Target, isopentenyl-diphosphate Delta-isomerase from Actinomycetes: MTSRERSTGADPGARPDQGRDQDDLVVLVDDLGRPCGTAPRGHVHGSATPRHLAFSCHVLDGAGRVLVTRRALGKRSWPGVWTNAFCGHPRPGEAVVQAVRRRAADELGLTLPTPPRVVLPAFSYSAVDDAGTEENELCPVLVAVVGTDAPAPDPDPTEVAAWRWVAVEDLVVAADVAPWAFSPWLVAQLGELEALGGLEAAAVEAVPSPAVAWAADA

Starting minibinder: MRVLSAEEAAILATYAGAIARLARRARGNPERYEFYRRIARAATYGEEQEISDEEFDRLLEAMEEIMEEDPGNERYREAYRFLRRIRGR

Computed backbone of the complex, before any changes:
């Protein structure tokens, strides 16, 4: 006899966070992308939001497909929206590549077999939401290739509601003709990558050393 | 002829999305398409780039066109102001 246990009321693991703002720091950056301080993630909002470091990562299977994910419905921003594989914020002193490996494991249950490659070293994302709060990110874009034999993603359901492998060409067309169906950063990233020869070409080409300083020591 | 320095290209990187839109619009014109892709690469990687006066003026005109198509896009206006300052040197 198999039965599914019901979660009743508040799960102890679903309690609000205990206010770990000092453990949830983001790295502030200057105009050249050099680390210049830290701030709690909850305190970077405002009408003059300081520029801070993030990353965005695409995941390829090596056979012409890219992983897309649907943001969980409980996400504070863009809930339920289809987007790239994952994003995140490096911790103070954490190299961007290490932050990518950490979030791949935590958010999607993925172990990256090779180091991810930086494909848009200076991608920047800035937005003002309906409340007038500005987001202001230096968000290098990376690509990881997991191969067709990789285990299926095992996502954290509080972060990811669904996922699919899609043909890269189909995603590019979809984002071009129906950009409102995707996160604005995915659309912008695909547009910039297409001007460079496309996402797949970027994943295998040698990328010149970036002029931006975030690639240096943190 | 003028030179977009590596530092100017790196600053333009925050507007690489505008340059990518110009490339998309120019797909039917191979000469313009390749020019905008060359500029997009220079912006993305912070690479020094030589640009003729004619190419630069065409770039500014194309920027004006996408600004008219999407007048609420502050990134296009910022990119245009930056490029105008470089042109005026």
């Amino acid at each position: 006899m198999t039965s599914r246990e019901r979660s009743t009321g508040a799960d102890p693991g679903a309690r609000p966070d205990q206010g770990r703002d000092q453990d949830d720091l983001v790295v502030l950056v200057d105009d050249l992308g050099r680390p210049c301080g830290t701030a709690p993630r909850g305190h970077v909002h405002g009408s003059a939001t300081p520029r801070h470091l993030a990353f965005s990562c695409h995941v390829l299977d090596g056979a012409g497909r890219v992983l897309v994910t649907r943001r969980a419905l409980g996400k504070r921003s863009w809930p339920g929206v289809w987007t790239n594989a994952f994003c995140g914020h490096p911790r103070p002193g954490e190299a961007v590549v290490q932050a990518v490996r950490r979030r791949a494991a935590d958010e999607l249950g993925l172990t990256l077999p090779t180091p991810p490659r930086v494909v848009l070293p200076a991608f920047s994302y800035s937005a003002v939401d309906d409340a007038g709060t500005e987001e202001n990110e230096l968000c290098p874009v990376l690509v990881a290739v997991v191969g067709t034999d990789a285990p299926a993603p095992d996502p954290d359901p509080t972060e990811v509601a669904a996922w699919r492998w899609v043909a890269v060409e189909d995603l590019v067309v979809a984002a071009d003709v129906a950009p409102w169906a995707f996160s604005p950063w995915l659309v912008a990233q695909l547009g910039e990558l297409e001007a460079l020869g496309g996402l797949e070409a970027a994943a295998v080409e040698a990328v010149p050393s970036p002029a931006v300083a975030w690639a240096a020591d943190a | 002829m003028r030179v977009l320095s590596a530092e100017e290209a790196a600053i333009l990187a925050t507007y690489a999305g505008a340059i990518a839109r110009l490339a998309r619009r120019a797909r039917g014109n191979p000469e313009r398409y390749e020019f905008y892709r060359r500029i997009a690469r220079a912006a993305t990687y912070g690479e020094e780039q030589e640009i003729s006066d004619e190419e630069f003026d065409r770039l500014l005109e194309a920027m004006e066109e996408i600004m008219e198509e999407d007048p609420g896009n502050e990134r296009y206006r910022e990119a245009y102001r930056f490029l105008r300052r470089i042109r005026g040197r």

All structures and binding outcomes here are computed predictions, not measurements.

## Variant 1: A13→I

Binder A13, in helix 1, only grazes target A122. What happens with the larger side chain of A13→I?

Prediction: The variant ranks far worse than the starting design, which remains the baseline. No reliable binding pose emerges, so we can only infer that a branched side chain may not fit here.

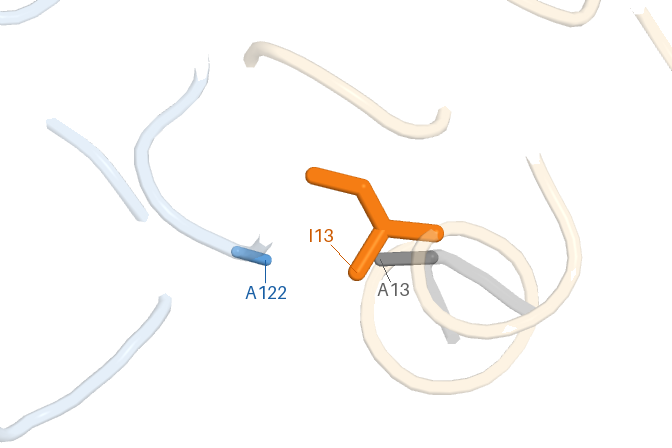
A13→I overlaid on the baseline pose near target A122, with the old side chain gray, the new one orange and the target blue. Here and below, any dashes link polar atoms that lie close in one sampled model; the text follows the consensus of the predictions, so the two can differ.

## Variant 2: R24→K + T44→I

Binder R24, in helix 1, forms a salt bridge with target D176, while T44, in helix 2, rests against target L196. How does R24→K + T44→I fare?

Prediction: It is expected to be a much stronger binder and becomes the baseline. K24 keeps the salt bridge, and I44 packs against target E192 as well as L196. Binder E47 gains contact with target P208, while binder A20 loses target E192. Isoleucine plausibly suits the nonpolar surface around L196 better than threonine, though neither mutation is tested alone.

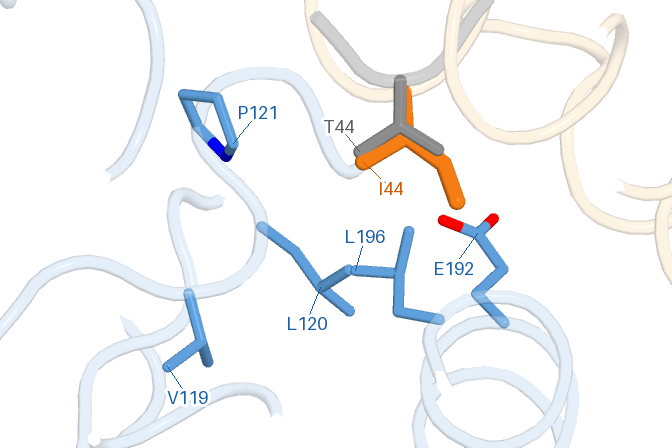
T44→I among target L120, E192 and L196.

## Variant 3: Y45→F + E47→R

Binder Y45, in helix 2, lies against target P121, L196, V207 and P208, and the binder's loop residue E47 also meets P208. What does Y45→F + E47→R do?

Prediction: The effect is negative, and the baseline stays. Both positions keep their partners, so the contacts do not reveal whether the lost hydroxyl or the reversed charge matters.

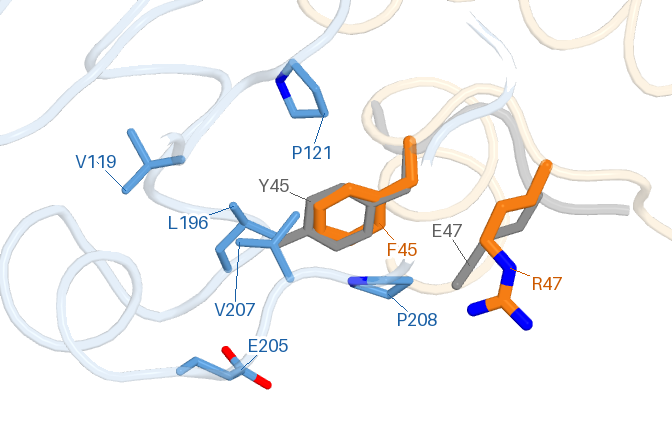
Y45→F + E47→R beside target P121, L196, V207 and P208.

## Variant 4: R75→Q

In helix 4, binder R75 just brushes target S124. What follows when R75→Q removes its charge?

Prediction: The mutation is predicted to weaken binding greatly and is dropped. Q75 makes no lasting target contact. Losing so light a touch hardly explains the result, though the charge may matter at longer range.

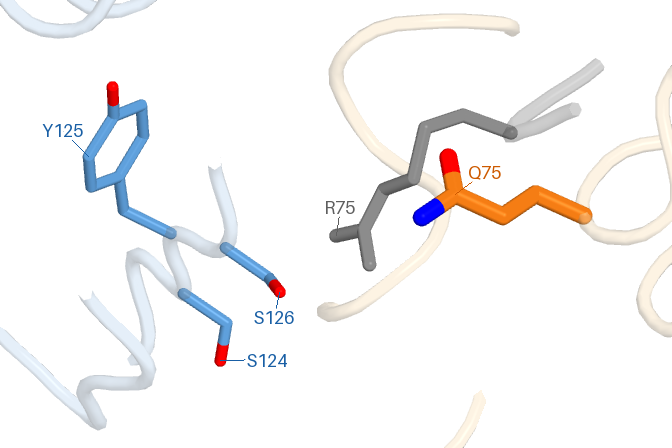
R75→Q near target S124, Y125 and S126.

## Variant 5: K24→E

Binder K24 pairs with target D176 in a salt bridge. How does the design respond to K24→E?

Prediction: It ranks far worse, so lysine stays. E24 puts a negative charge close to D176, probably turning attraction into repulsion.

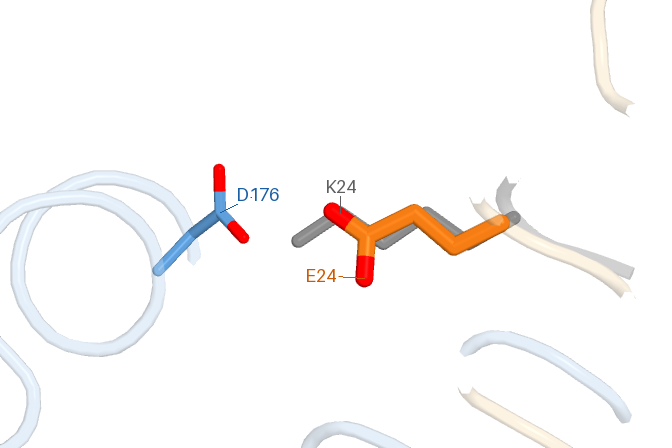
K24→E next to target D176.

## Variant 6: R37→K

From helix 2, binder R37 hydrogen-bonds to the backbone of target A195. What comes of R37→K, which preserves the charge?

Prediction: A weaker binder is expected, and the baseline is unchanged. K37 only skims A195, without the hydrogen bond. Arginine's longer reach and multiple donor groups likely suit this backbone site better.

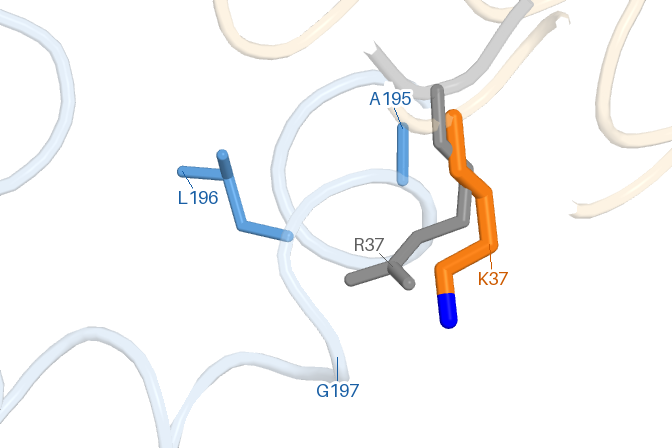
R37→K beside target A195, L196 and G197.

## Variant 7: A9→L + M63→L

Neither binder A9, in helix 1, nor M63, in helix 3, touches the target consistently. Where does A9→L + M63→L rank?

Prediction: It ranks better, and both mutations enter the baseline. Neither leucine holds a target contact, so the contacts leave the gain unexplained. One possibility is better packing within the binder itself.

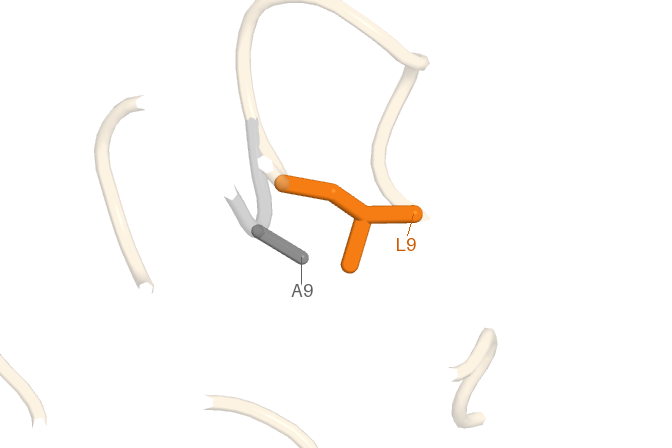
A9→L, with no target residue near enough to draw.

## Variant 8: I44→Y + R75→Q

Binder I44 now sits against target L120, E192 and L196, while binder R75 lightly touches target S124 and S126. What should we expect from I44→Y + R75→Q?

Prediction: The effect is strongly negative, and neither mutation is kept. The variant cannot be placed on the target with confidence. Tyrosine may be too bulky, but R75→Q was already very costly alone, so we cannot single out position 44.

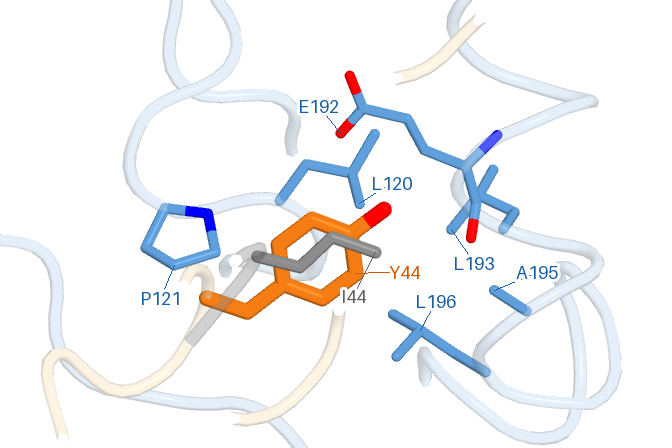
I44→Y overlaid on the baseline pose among target L120, E192 and L196.

## Variant 9: K24→R + R37→K

Binder K24 bridges to target D176, and binder R37 bonds to the backbone of target A195. What if they trade side chains, in K24→R + R37→K?

Prediction: The swap is predicted to weaken binding sharply and is discarded. R24 lacks the salt bridge and merely grazes target G191 and E194. K37 packs against A195 without the hydrogen bond, and binder T14 loses target S124. Losing two polar links together is the likely cost. Arginine did reach D176 in the starting design, so its behavior at position 24 seems to depend on context.

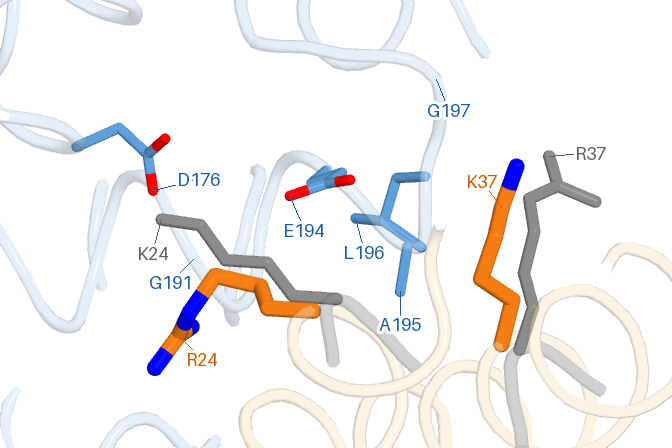
K24→R + R37→K with target D176, G191, E194 and A195.

## Variant 10: A10→I + T14→N

In binder helix 1, A10 has a glancing contact with target L32, and T14 packs against target S124. Does A10→I + T14→N help or hurt?

Prediction: The pair ranks worse and is set aside. Yet I10 packs against target L32, A211 and V212, and N14 hydrogen-bonds to S124. These contacts do not explain the loss: a busier interface need not be a better one.

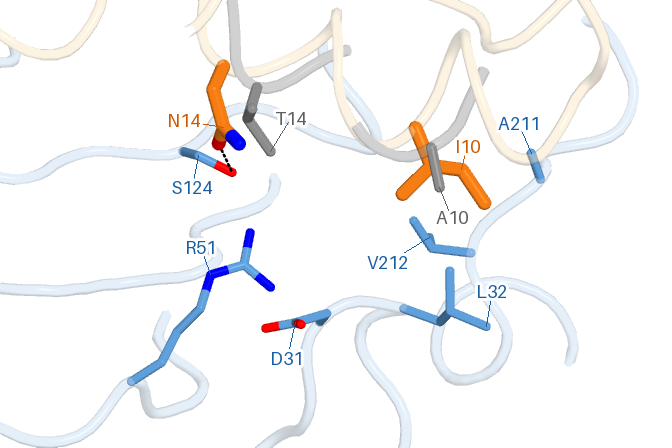
A10→I + T14→N near target L32, S124, A211 and V212.

## Variant 11: E74→R

Binder E74, in helix 4, has no persistent partner on the target. What does reversing its charge with E74→R do?

Prediction: The variant is expected to be a much weaker binder, so glutamate remains. R74 finds no partner either, but binder T14 loses target S124 and binder Y45 loses target V207. This suggests an indirect effect, perhaps a shift in how the binder sits.

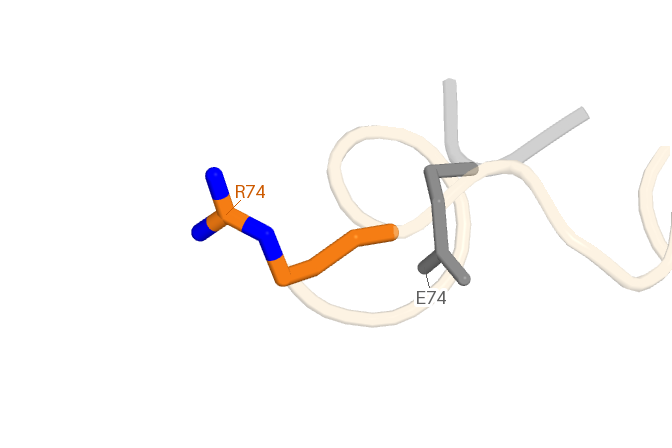
E74→R, with the baseline binder overlaid on the new pose and no target residue near enough to draw.

## Variant 12: Y45→R

Binder Y45 lies against the nonpolar target residues P121, L196 and V207. How does Y45→R, exchanging a ring for a charged chain, turn out?

Prediction: It is predicted to strengthen binding greatly and becomes the baseline. Of those partners, R45 keeps only L196. In binder helix 1, A10 gains target A211 and V212, I11 gains target L32, and T14 loses target S124. The benefit may come from the binder settling differently, or from positive charge near an acidic target surface.

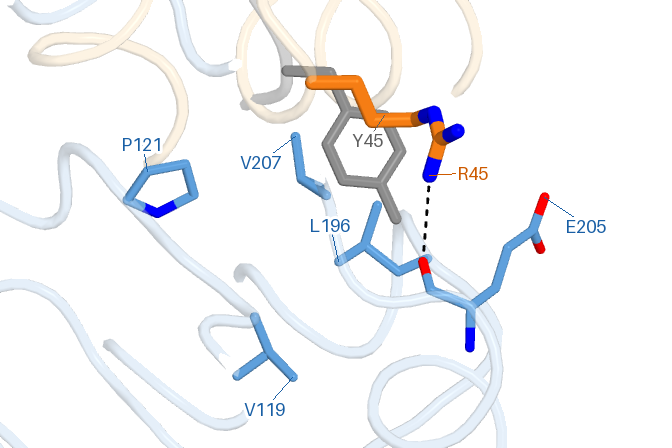
Y45→R beside target P121, L196, E205 and V207.

## Variant 13: I44→R

Next door, binder I44 nestles against target L120, E192 and L196. What does arginine do here, in I44→R?

Prediction: The variant ranks far worse, and isoleucine stays. R44 hydrogen-bonds to the backbones of target V119 and A202, packs against V119 and L196, and forms a salt bridge with target E205. However, it leaves L120 and E192, binder R45 loses L196, and binder R27 loses its salt bridge to target E194. The new bonds apparently cannot repay the disrupted fit.

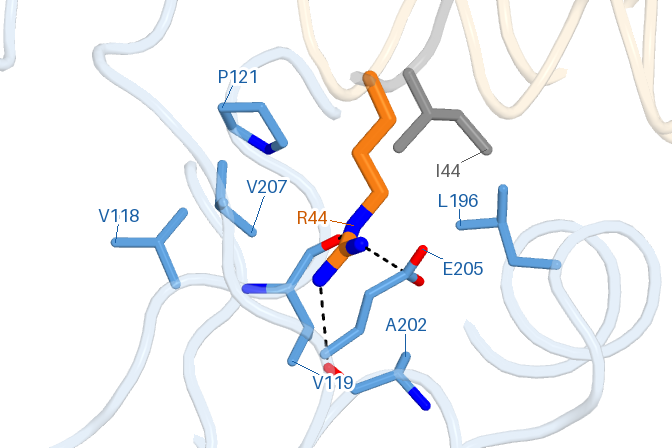
I44→R among target V119, L196, A202 and E205.

## Variant 14: R37→G + R45→M

Binder R37 packs against target A195 and bonds to its backbone, while binder R45 leans on target L196. How does R37→G + R45→M compare?

Prediction: The effect is strongly negative, leaving the baseline in place. No dependable pose is found. Glycine removes the hydrogen-bonding side chain and may loosen helix 2, but its share cannot be separated from methionine's.

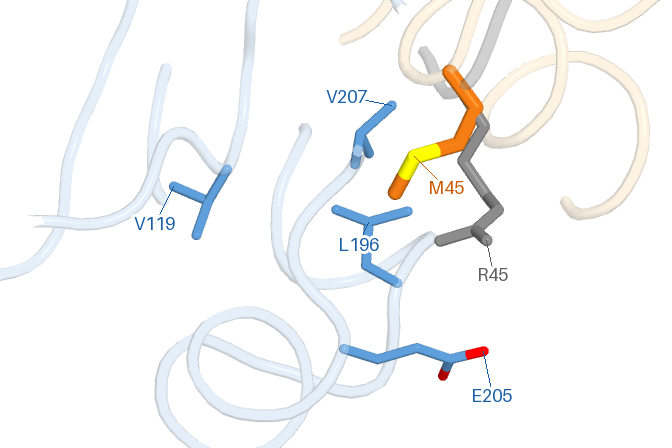
R45→M overlaid on the baseline pose near target V119, L196, E205 and V207.

## Variant 15: G17→R + R37→M

Binder G17, in helix 1, hydrogen-bonds through its backbone to target E192, and binder R37 holds target A195. What results from G17→R + R37→M?

Prediction: A far weaker binder is expected, and neither mutation is adopted. The bound arrangement is uncertain. Arginine may crowd the close approach that glycine allows, and methionine cannot donate R37's side-chain hydrogen bond. Either could be responsible.

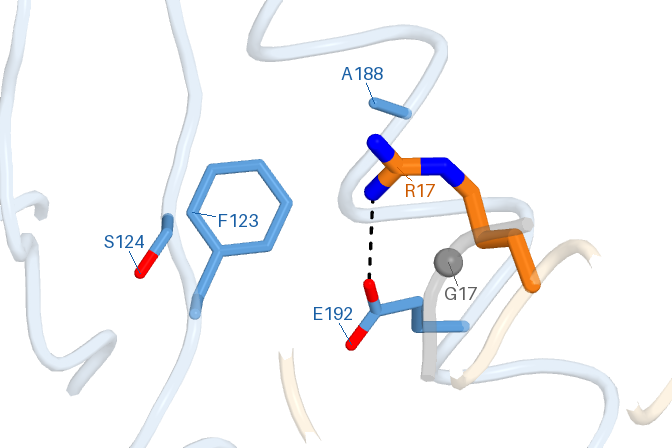
G17→R near target F123, S124, A188 and E192.

## What the predictions favor

The best design is variant 12, which carries A9→L + R24→K + T44→I + Y45→R + M63→L. It ranks far better than the start, with a confidently predicted interface.

Its sequence: MRVLSAEELAILATYAGAIARLAKRARGNPERYEFYRRIARAAIRGEEQEISDEEFDRLLEALEEIMEEDPGNERYREAYRFLRRIRGR

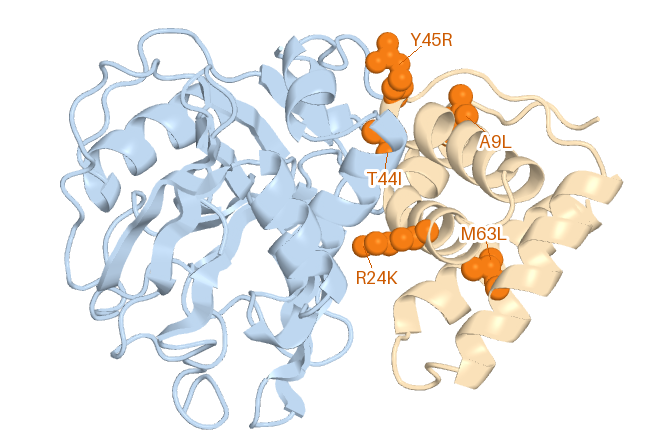
The whole final complex, with the target pale blue, the binder pale orange and the mutated side chains as orange spheres.

The predictions favor nonpolar packing around target L196, bordered by positive charges. Binder I44 supplies an aliphatic side chain against target L120, E192 and L196, while binder R41 and R45 also cover L196. At position 45, arginine does much better than tyrosine.

The target's acidic residues find basic partners: D176 pairs with binder K24 and R27, E194 with R27, and E205 with R41. Binder position 37 favors arginine, which reaches the backbone of target A195. Along binder helix 1, small residues appear to allow a close fit, with G17 and A20 at target E192 and A10 at target A211 and V212, while binder E7 and I11 meet target L32.

The single mutations argue against isoleucine at binder position 13, an acid at 24, lysine at 37 and arginine at 44. They also favor keeping binder E74 and R75, although contacts explain neither well and R75 ends up near the like-charged target R51. Positive charge is favored only at particular sites, and extra contacts alone do not imply stronger predicted binding.